Engineer: An isoleucine on one of the target's helices offers a hydrophobic foothold right beside a glutamate. The protein is an HTH arsR-type domain-containing protein from a Thermoprotei archaeon, and the binder is a 90-residue minibinder.

Target: MPEKILSVTEALRNPRRRLIVSYLIERLEVPFSKLARELNMSAGTLYNHLAILLRVGLINMYRKRGRVFVRINEELLINKRVNKCVSSV

Starting binder: DEEEEEEIDEEEVEDYKEEIRALEEIIDSFADEDPQMVKWIKRILKFMYKFLKKKGFRKNGKNGKQIQALLEIVRAFLEVLKNGGDEEDD

Computed backbone of the complex, before any changes:
């Protein structure tokens, strides 16, 4: 049973993680501090949720000009499924 | 110019619209059970419509790959909704 394998679906069973993902979809990138304030989460709570989302490949986190940014990781999900299964057509 | 010959035909856009409409029907059947989840999914679907209206849409282009990624997220939200279980401890 793949219960211990963390899938995208399992990562999204938490309503706060769904809130984070729905917030990020409409935006290019969001500073970590803004995300915490807009979603009314402590930095520690937000970081723990983002770590799970990062682990399953839904988001990416990076530094830009000394600030931490968060965004949807669309390229990783797309590349793994499209390039492996289908030759370019 | 890679996209010069790519006439984005309405058939590809209509295929995605049909999938979105089918998802909306499924999601609406859960509106009494979990209205907040239905609201989140509909926001994602609405965002996808804005994306489909962009000129130059191509299934295998950047916009098409973004739509496919968004559909994966919607399907994951829907699987959570169908299984009826939020994570218990948060």
């Amino acid at each position: 049973m793949p219960e211990k394998i963390l899938s995208v679906t399992e990562a999204l069973r938490n309503p706060r993680r769904r809130l984070i993902v729905s917030y990020l979809i409409e935006r290019l990138e969001v500073p970590f501090s803004k995300l915490a304030r807009e979603l009314n989460m402590s930095a520690g709570t937000l970081y723990n949720h983002l770590a799970i989302l990062l682990r399953v490949g839904l988001i990416n986190m990076y530094r830009k000009r000394g600030r931490v940014f968060v965004r949807i990781n669309e390229e990783l999900l797309i590349n793994k499924r499209v390039n492996k299964c289908v030759s370019s057509v | 110019d890679e996209e010069e010959e790519e006439e984005i035909d309405e058939e590809e856009v209509e295929d995605y619209k049909e999938e979105i409409r089918a998802l909306e029907e499924i999601i609406d059947s859960f509106a009494d059970e979990d209205p907040q989840m239905v609201k989140w999914i509909k926001r994602i679907l609405k965002f996808m419509y804005k994306f489909l209206k962009k000129k130059g849409f191509r299934k295998n282009g950047k916009n098409g790959k973004q739509i496919q990624a968004l559909l994966e997220i919607v399907r994951a939200f829907l699987e959570v909704l169908k299984n009826g279980g939020d994570e218990e401890d948060d």

How does the binder sit?

Analyst: Its second and third helices meet around that isoleucine, the target's Ile25, and its acidic tail reaches the target's arginines. All structures here are modelled, and all effects on binding are computed from them rather than measured. Each variant is compared with the template, the best design so far.

Engineer: What does F77W/V80A do in the binder's third helix?

Analyst: It is predicted to be damaging. Phe77 rests against the target's Leu12, Arg18 and Val21, and Val80 against Thr9, Leu12 and Arg13. The variant has no reliable pose, so crowding by tryptophan and lost packing from alanine are only possibilities.

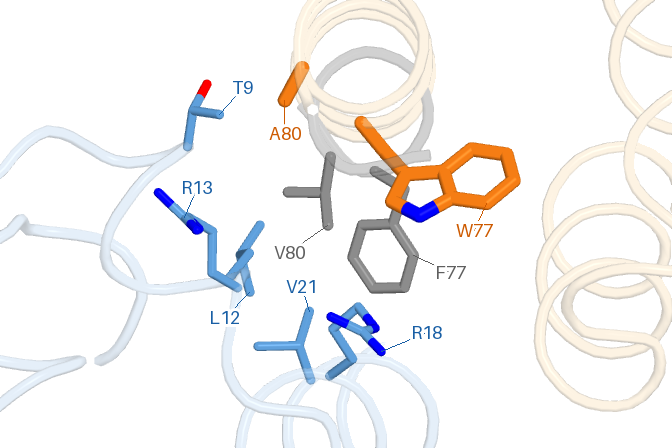
F77W/V80A laid onto the template's pose near target Leu12, Arg13 and Arg18, with old side chains gray, new ones orange and target residues blue. Throughout, dashed lines are the polar contacts of just the one model drawn; a bond that most other predictions lack is treated as absent in the text.

Engineer: And F77V/D86A?

Analyst: The prediction is again damaging, with no dependable placement. Valine shrinks position 77, while alanine removes the tail's salt bridge to the target's Arg18. Either could be responsible.

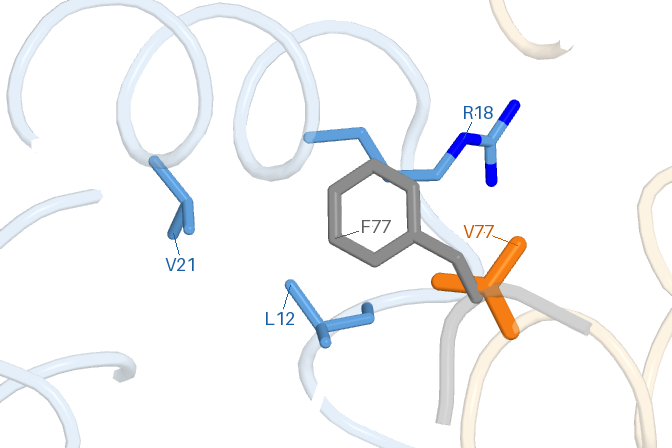
F77V laid onto the template's pose beside target Leu12, Arg18 and Val21.

Engineer: How does I44L/E79K fare?

Analyst: This pair is expected to be damaging. Ile44, in the second helix, contacts the target's Ile25, and Glu79 lies against its Thr9. One mutation changes branching and the other reverses charge, but the uncertain pose cannot separate them.

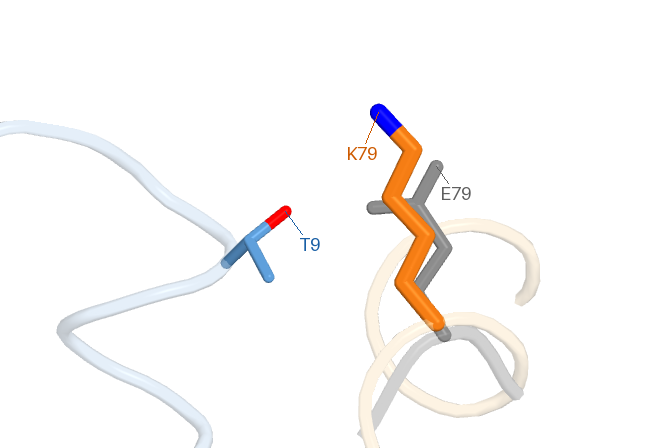
E79K beside target Thr9.

Engineer: What about I44V alone?

Analyst: Even that is predicted to be damaging, and the binder finds no convincing position. Valine is just one carbon shorter, which suggests that isoleucine's reach toward the target's Ile25 matters.

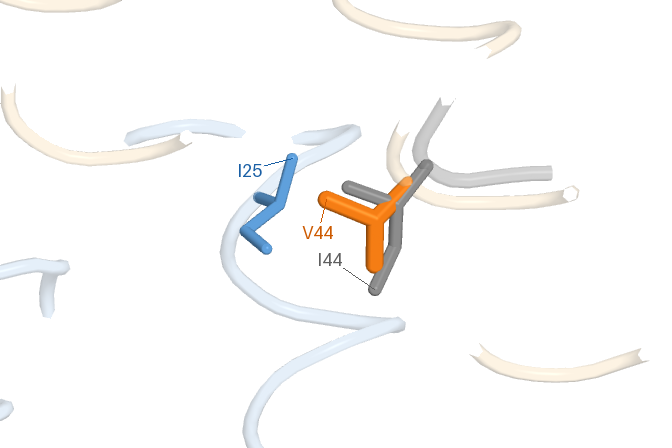
I44V beside target Ile25.

Engineer: What happens with K65R/E79S?

Analyst: It is predicted to be tolerated, leaving things about level. Both positions loosen their contacts, 65 with the target's Ile78 and 79 with its Thr9, and the binder's Gln66 loses its hydrogen bond to Glu74. These contacts appear dispensable here.

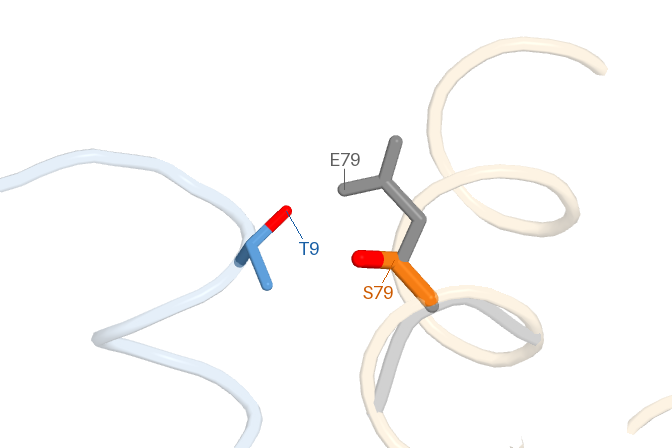
E79S beside target Thr9.

Engineer: And I73F/D86Y?

Analyst: The models call it damaging. Ile73 nestles among the target's Val21, Ile25 and Leu58, where a rigid ring may not fit. Tyrosine also gives up the salt bridge to Arg18, and without a trustworthy pose the cause stays open.

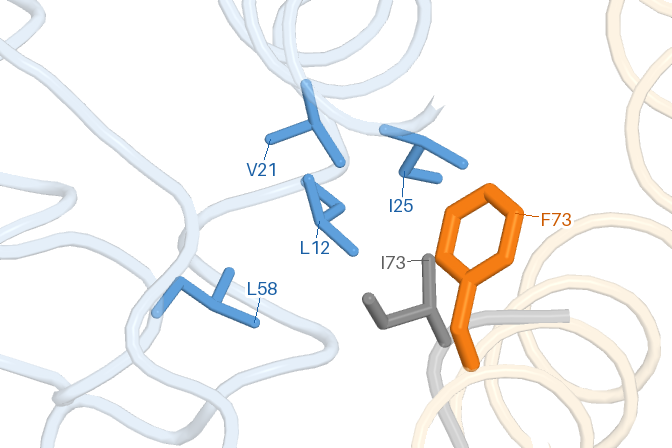
I73F laid onto the template's pose among target Leu12, Val21, Ile25 and Leu58.

Engineer: What comes of A76L/D86A?

Analyst: A damaging result is predicted, with no settled pose. Ala76 only grazes the target's Val8, Thr9 and Leu12, so leucine adds bulk there. Asp86's charge disappears too, as in other damaging pairs, though never on its own.

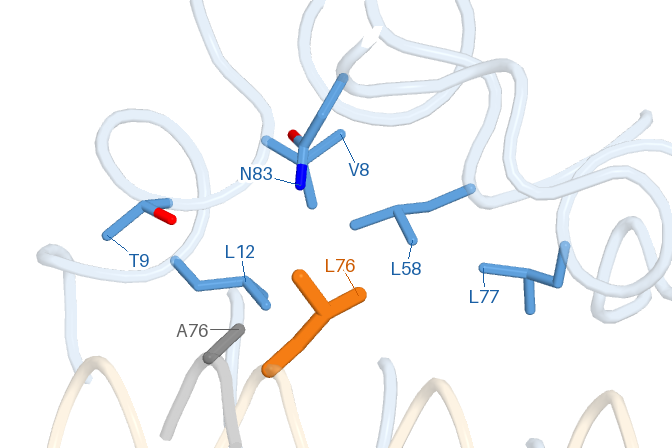
A76L near target Val8, Thr9, Leu12 and Leu77.

Engineer: What about D90Q, at the end of the tail?

Analyst: It is predicted to be tolerated, with essentially no change. Neither side chain holds a lasting contact with the target. The binder's Ala69 slips off the target's Glu74 at no apparent cost.

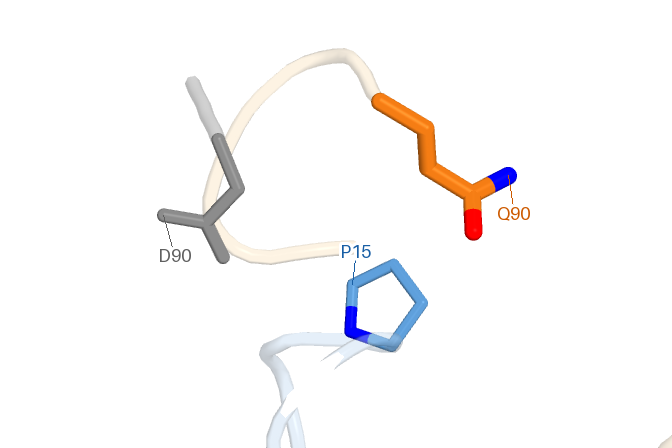
D90Q, with the old binder laid onto the new pose, and target Pro15.

Engineer: And F77W/D90V?

Analyst: That combination is expected to be damaging, and its placement is unresolved. Since position 90 has no stable contact, suspicion falls on the larger ring against the target's Leu12, Arg18 and Val21, although tryptophan is never tried alone.

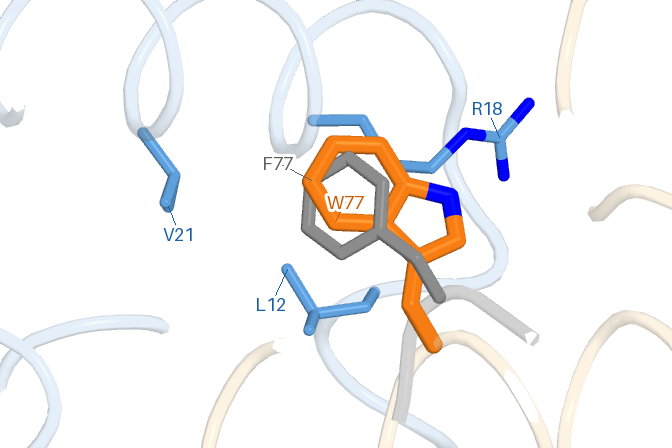
F77W beside target Leu12, Arg18 and Val21.

Engineer: How about Q66R/N83E?

Analyst: This variant is predicted to be advantageous and becomes the template. Arg66 replaces glutamine's hydrogen bond to the target's Glu74 with a salt bridge, despite nearing its Arg71. Position 83, previously unengaged, pairs with the target's Arg13, while the binder's Glu87 loses a backbone hydrogen bond there. Complementary charges plausibly help, but the credit cannot be divided.

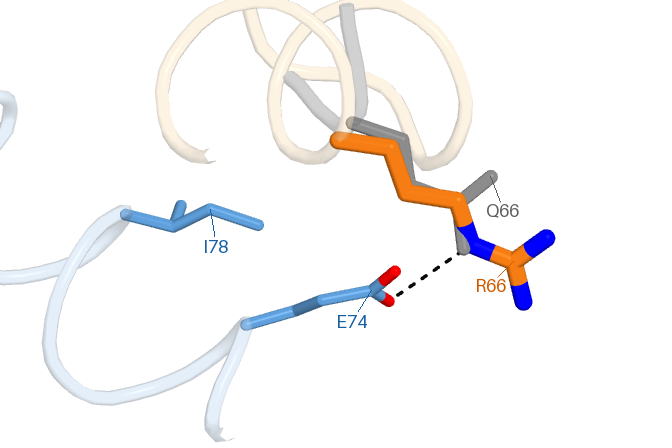
Q66R beside target Glu74 and Ile78.

Engineer: From there, what does A76L/E83G do?

Analyst: It is also predicted to be advantageous, and both mutations carry forward. Leu76 packs against the target's Val8 and Leu12, which alanine hardly reached, while glycine surrenders the salt bridge to Arg13. The binder's Glu19 and Leu71 engage the target's Arg81, and Arg66 hydrogen-bonds to the backbone of Ile25. Leucine's different showing earlier may reflect its D86A partner or the older template.

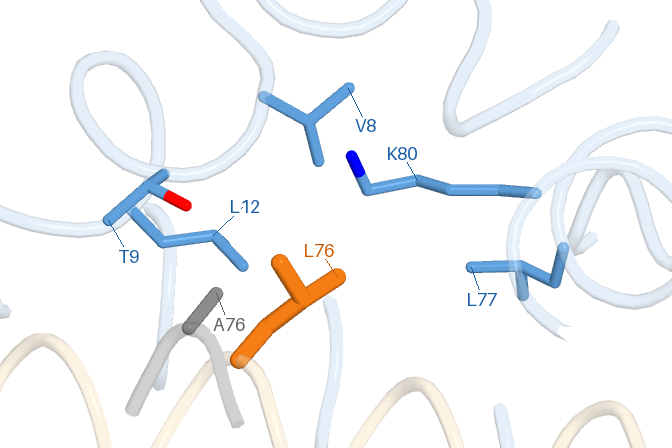
A76L near target Val8, Thr9, Leu12 and Leu77.

Engineer: What about F77S?

Analyst: The prediction is advantageous, making this the new template. Serine abandons the ring's packing, just brushing the target's Leu12, and the binder shifts. Its Trp40 leaves the target's Leu19, meets Val21 and hydrogen-bonds to the backbone of Arg18, while Val80 settles on Thr9. The Glu19 salt bridge and Arg66 backbone bond go. Removing the ring may permit better seating, but the earlier valine variant, with another partner and template, cautions that smallness is no guarantee.

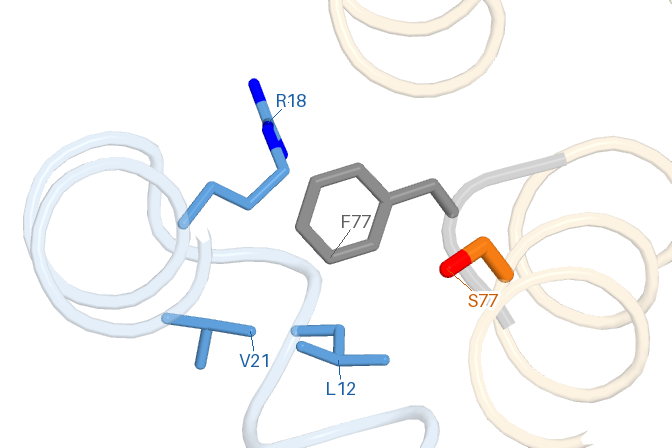
F77S beside target Leu12, Arg18 and Val21.

Engineer: And W40D/G84M?

Analyst: It is predicted to be severely damaging. Trp40 spans the target's Arg18, Val21 and Ser22. Aspartate keeps only Arg18, gaining a salt bridge but losing the backbone hydrogen bond. Met84 makes no lasting contact where glycine skimmed Arg13. A charge pair probably cannot replace the broad indole, though losing glycine's flexibility could contribute.

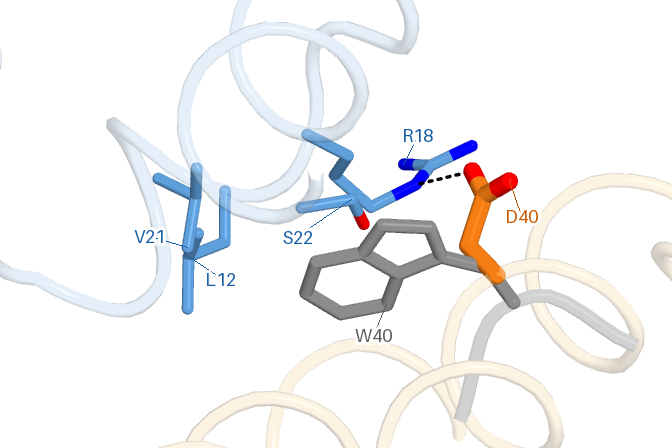
W40D near target Arg18, Val21 and Ser22.

Engineer: How does K65W/E79Y turn out?

Analyst: Very damaging, by prediction, with no credible pose. Lys65 lies on the target's Ile78, and Glu79 scarcely meets its Thr9. Arginine and serine were tolerated here earlier, so aromatic bulk at one or both positions may be the trouble.

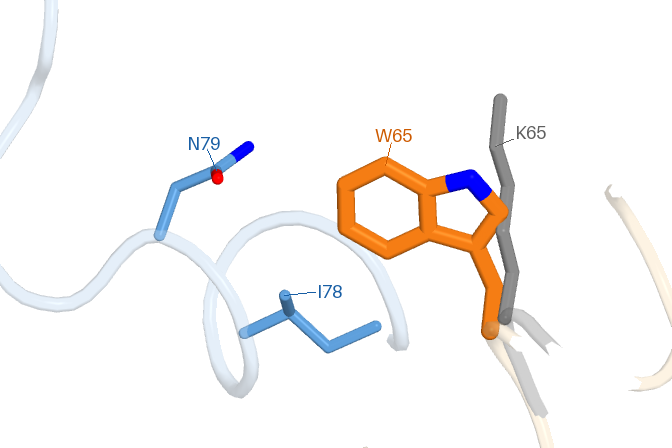
K65W beside target Ile78 and Asn79.

Engineer: What of E72S/D90E?

Analyst: The expected effect is damaging. Glu72 lies along the target's Leu77 and Lys80. Serine adds a hydrogen bond to Leu77's backbone but loses Lys80, and Arg66 regains its backbone bond. With position 90 still unengaged, the likelier cost is losing a long acidic side chain beside a lysine.

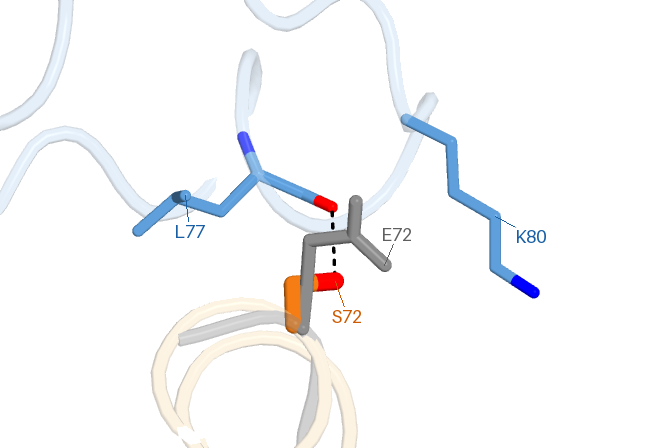
E72S beside target Leu77 and Lys80.

Engineer: And Q68K/L70E?

Analyst: It is predicted to be advantageous and is kept. Lys68, like glutamine, only grazes the target's Ile78, and Glu70 packs on Ile25 as leucine did. The contacts change elsewhere: Trp40 hydrogen-bonds to the target's Ser22, Ile73 meets Val21, and Arg66 exchanges Glu74 for the backbone of Ile25. The mutated residues' own contacts do not explain the gain.

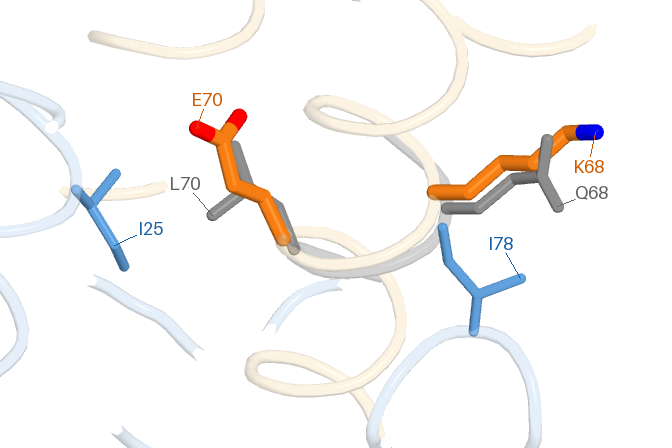
Q68K/L70E near target Ile25 and Ile78.

Engineer: Which design is best overall?

Analyst: That last variant, carrying Q66R/Q68K/L70E/A76L/F77S/N83G. Its predicted binding is far better than the starting design's, and its interface is modelled with confidence.

Final binder: DEEEEEEIDEEEVEDYKEEIRALEEIIDSFADEDPQMVKWIKRILKFMYKFLKKKGFRKNGKNGKRIKAELEIVRLSLEVLKGGGDEEDD

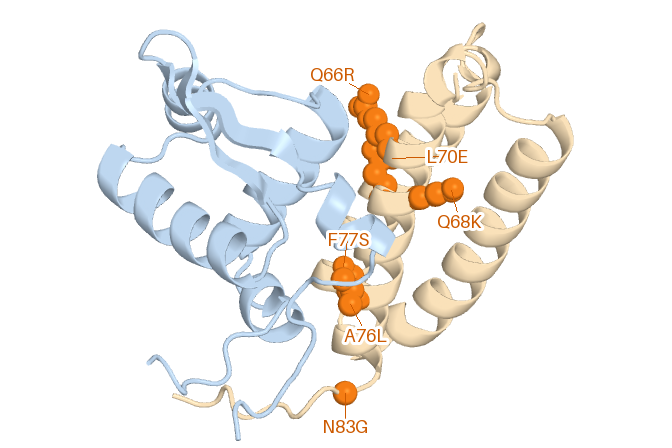
The final complex, with the target pale blue, the binder pale orange and side chains that differ from the start as orange spheres.

Engineer: So what does this target want from a binder?

Analyst: The predictions favor hydrophobic cover for the target's Val21 and Ile25, supplied by the binder's Ile44, Phe47 and Ile73, and a tryptophan at 40 that both packs and hydrogen-bonds along Arg18 to Ser22. They favor leucine at 76 against the target's Val8, valine at 80 against Thr9, and a small serine at 77.

Around that core, the binder's Arg43 pairs with the target's Glu26, Arg66 reaches the backbone of Ile25, and Glu72 lies by Lys80 and pairs with Lys84. The predictions disfavor shortening Ile44. Less certainly, because the mutations come in pairs, they disfavor replacing Trp40, Glu72 or Asp86, or adding aromatic bulk at 65, 73, 77 or 79.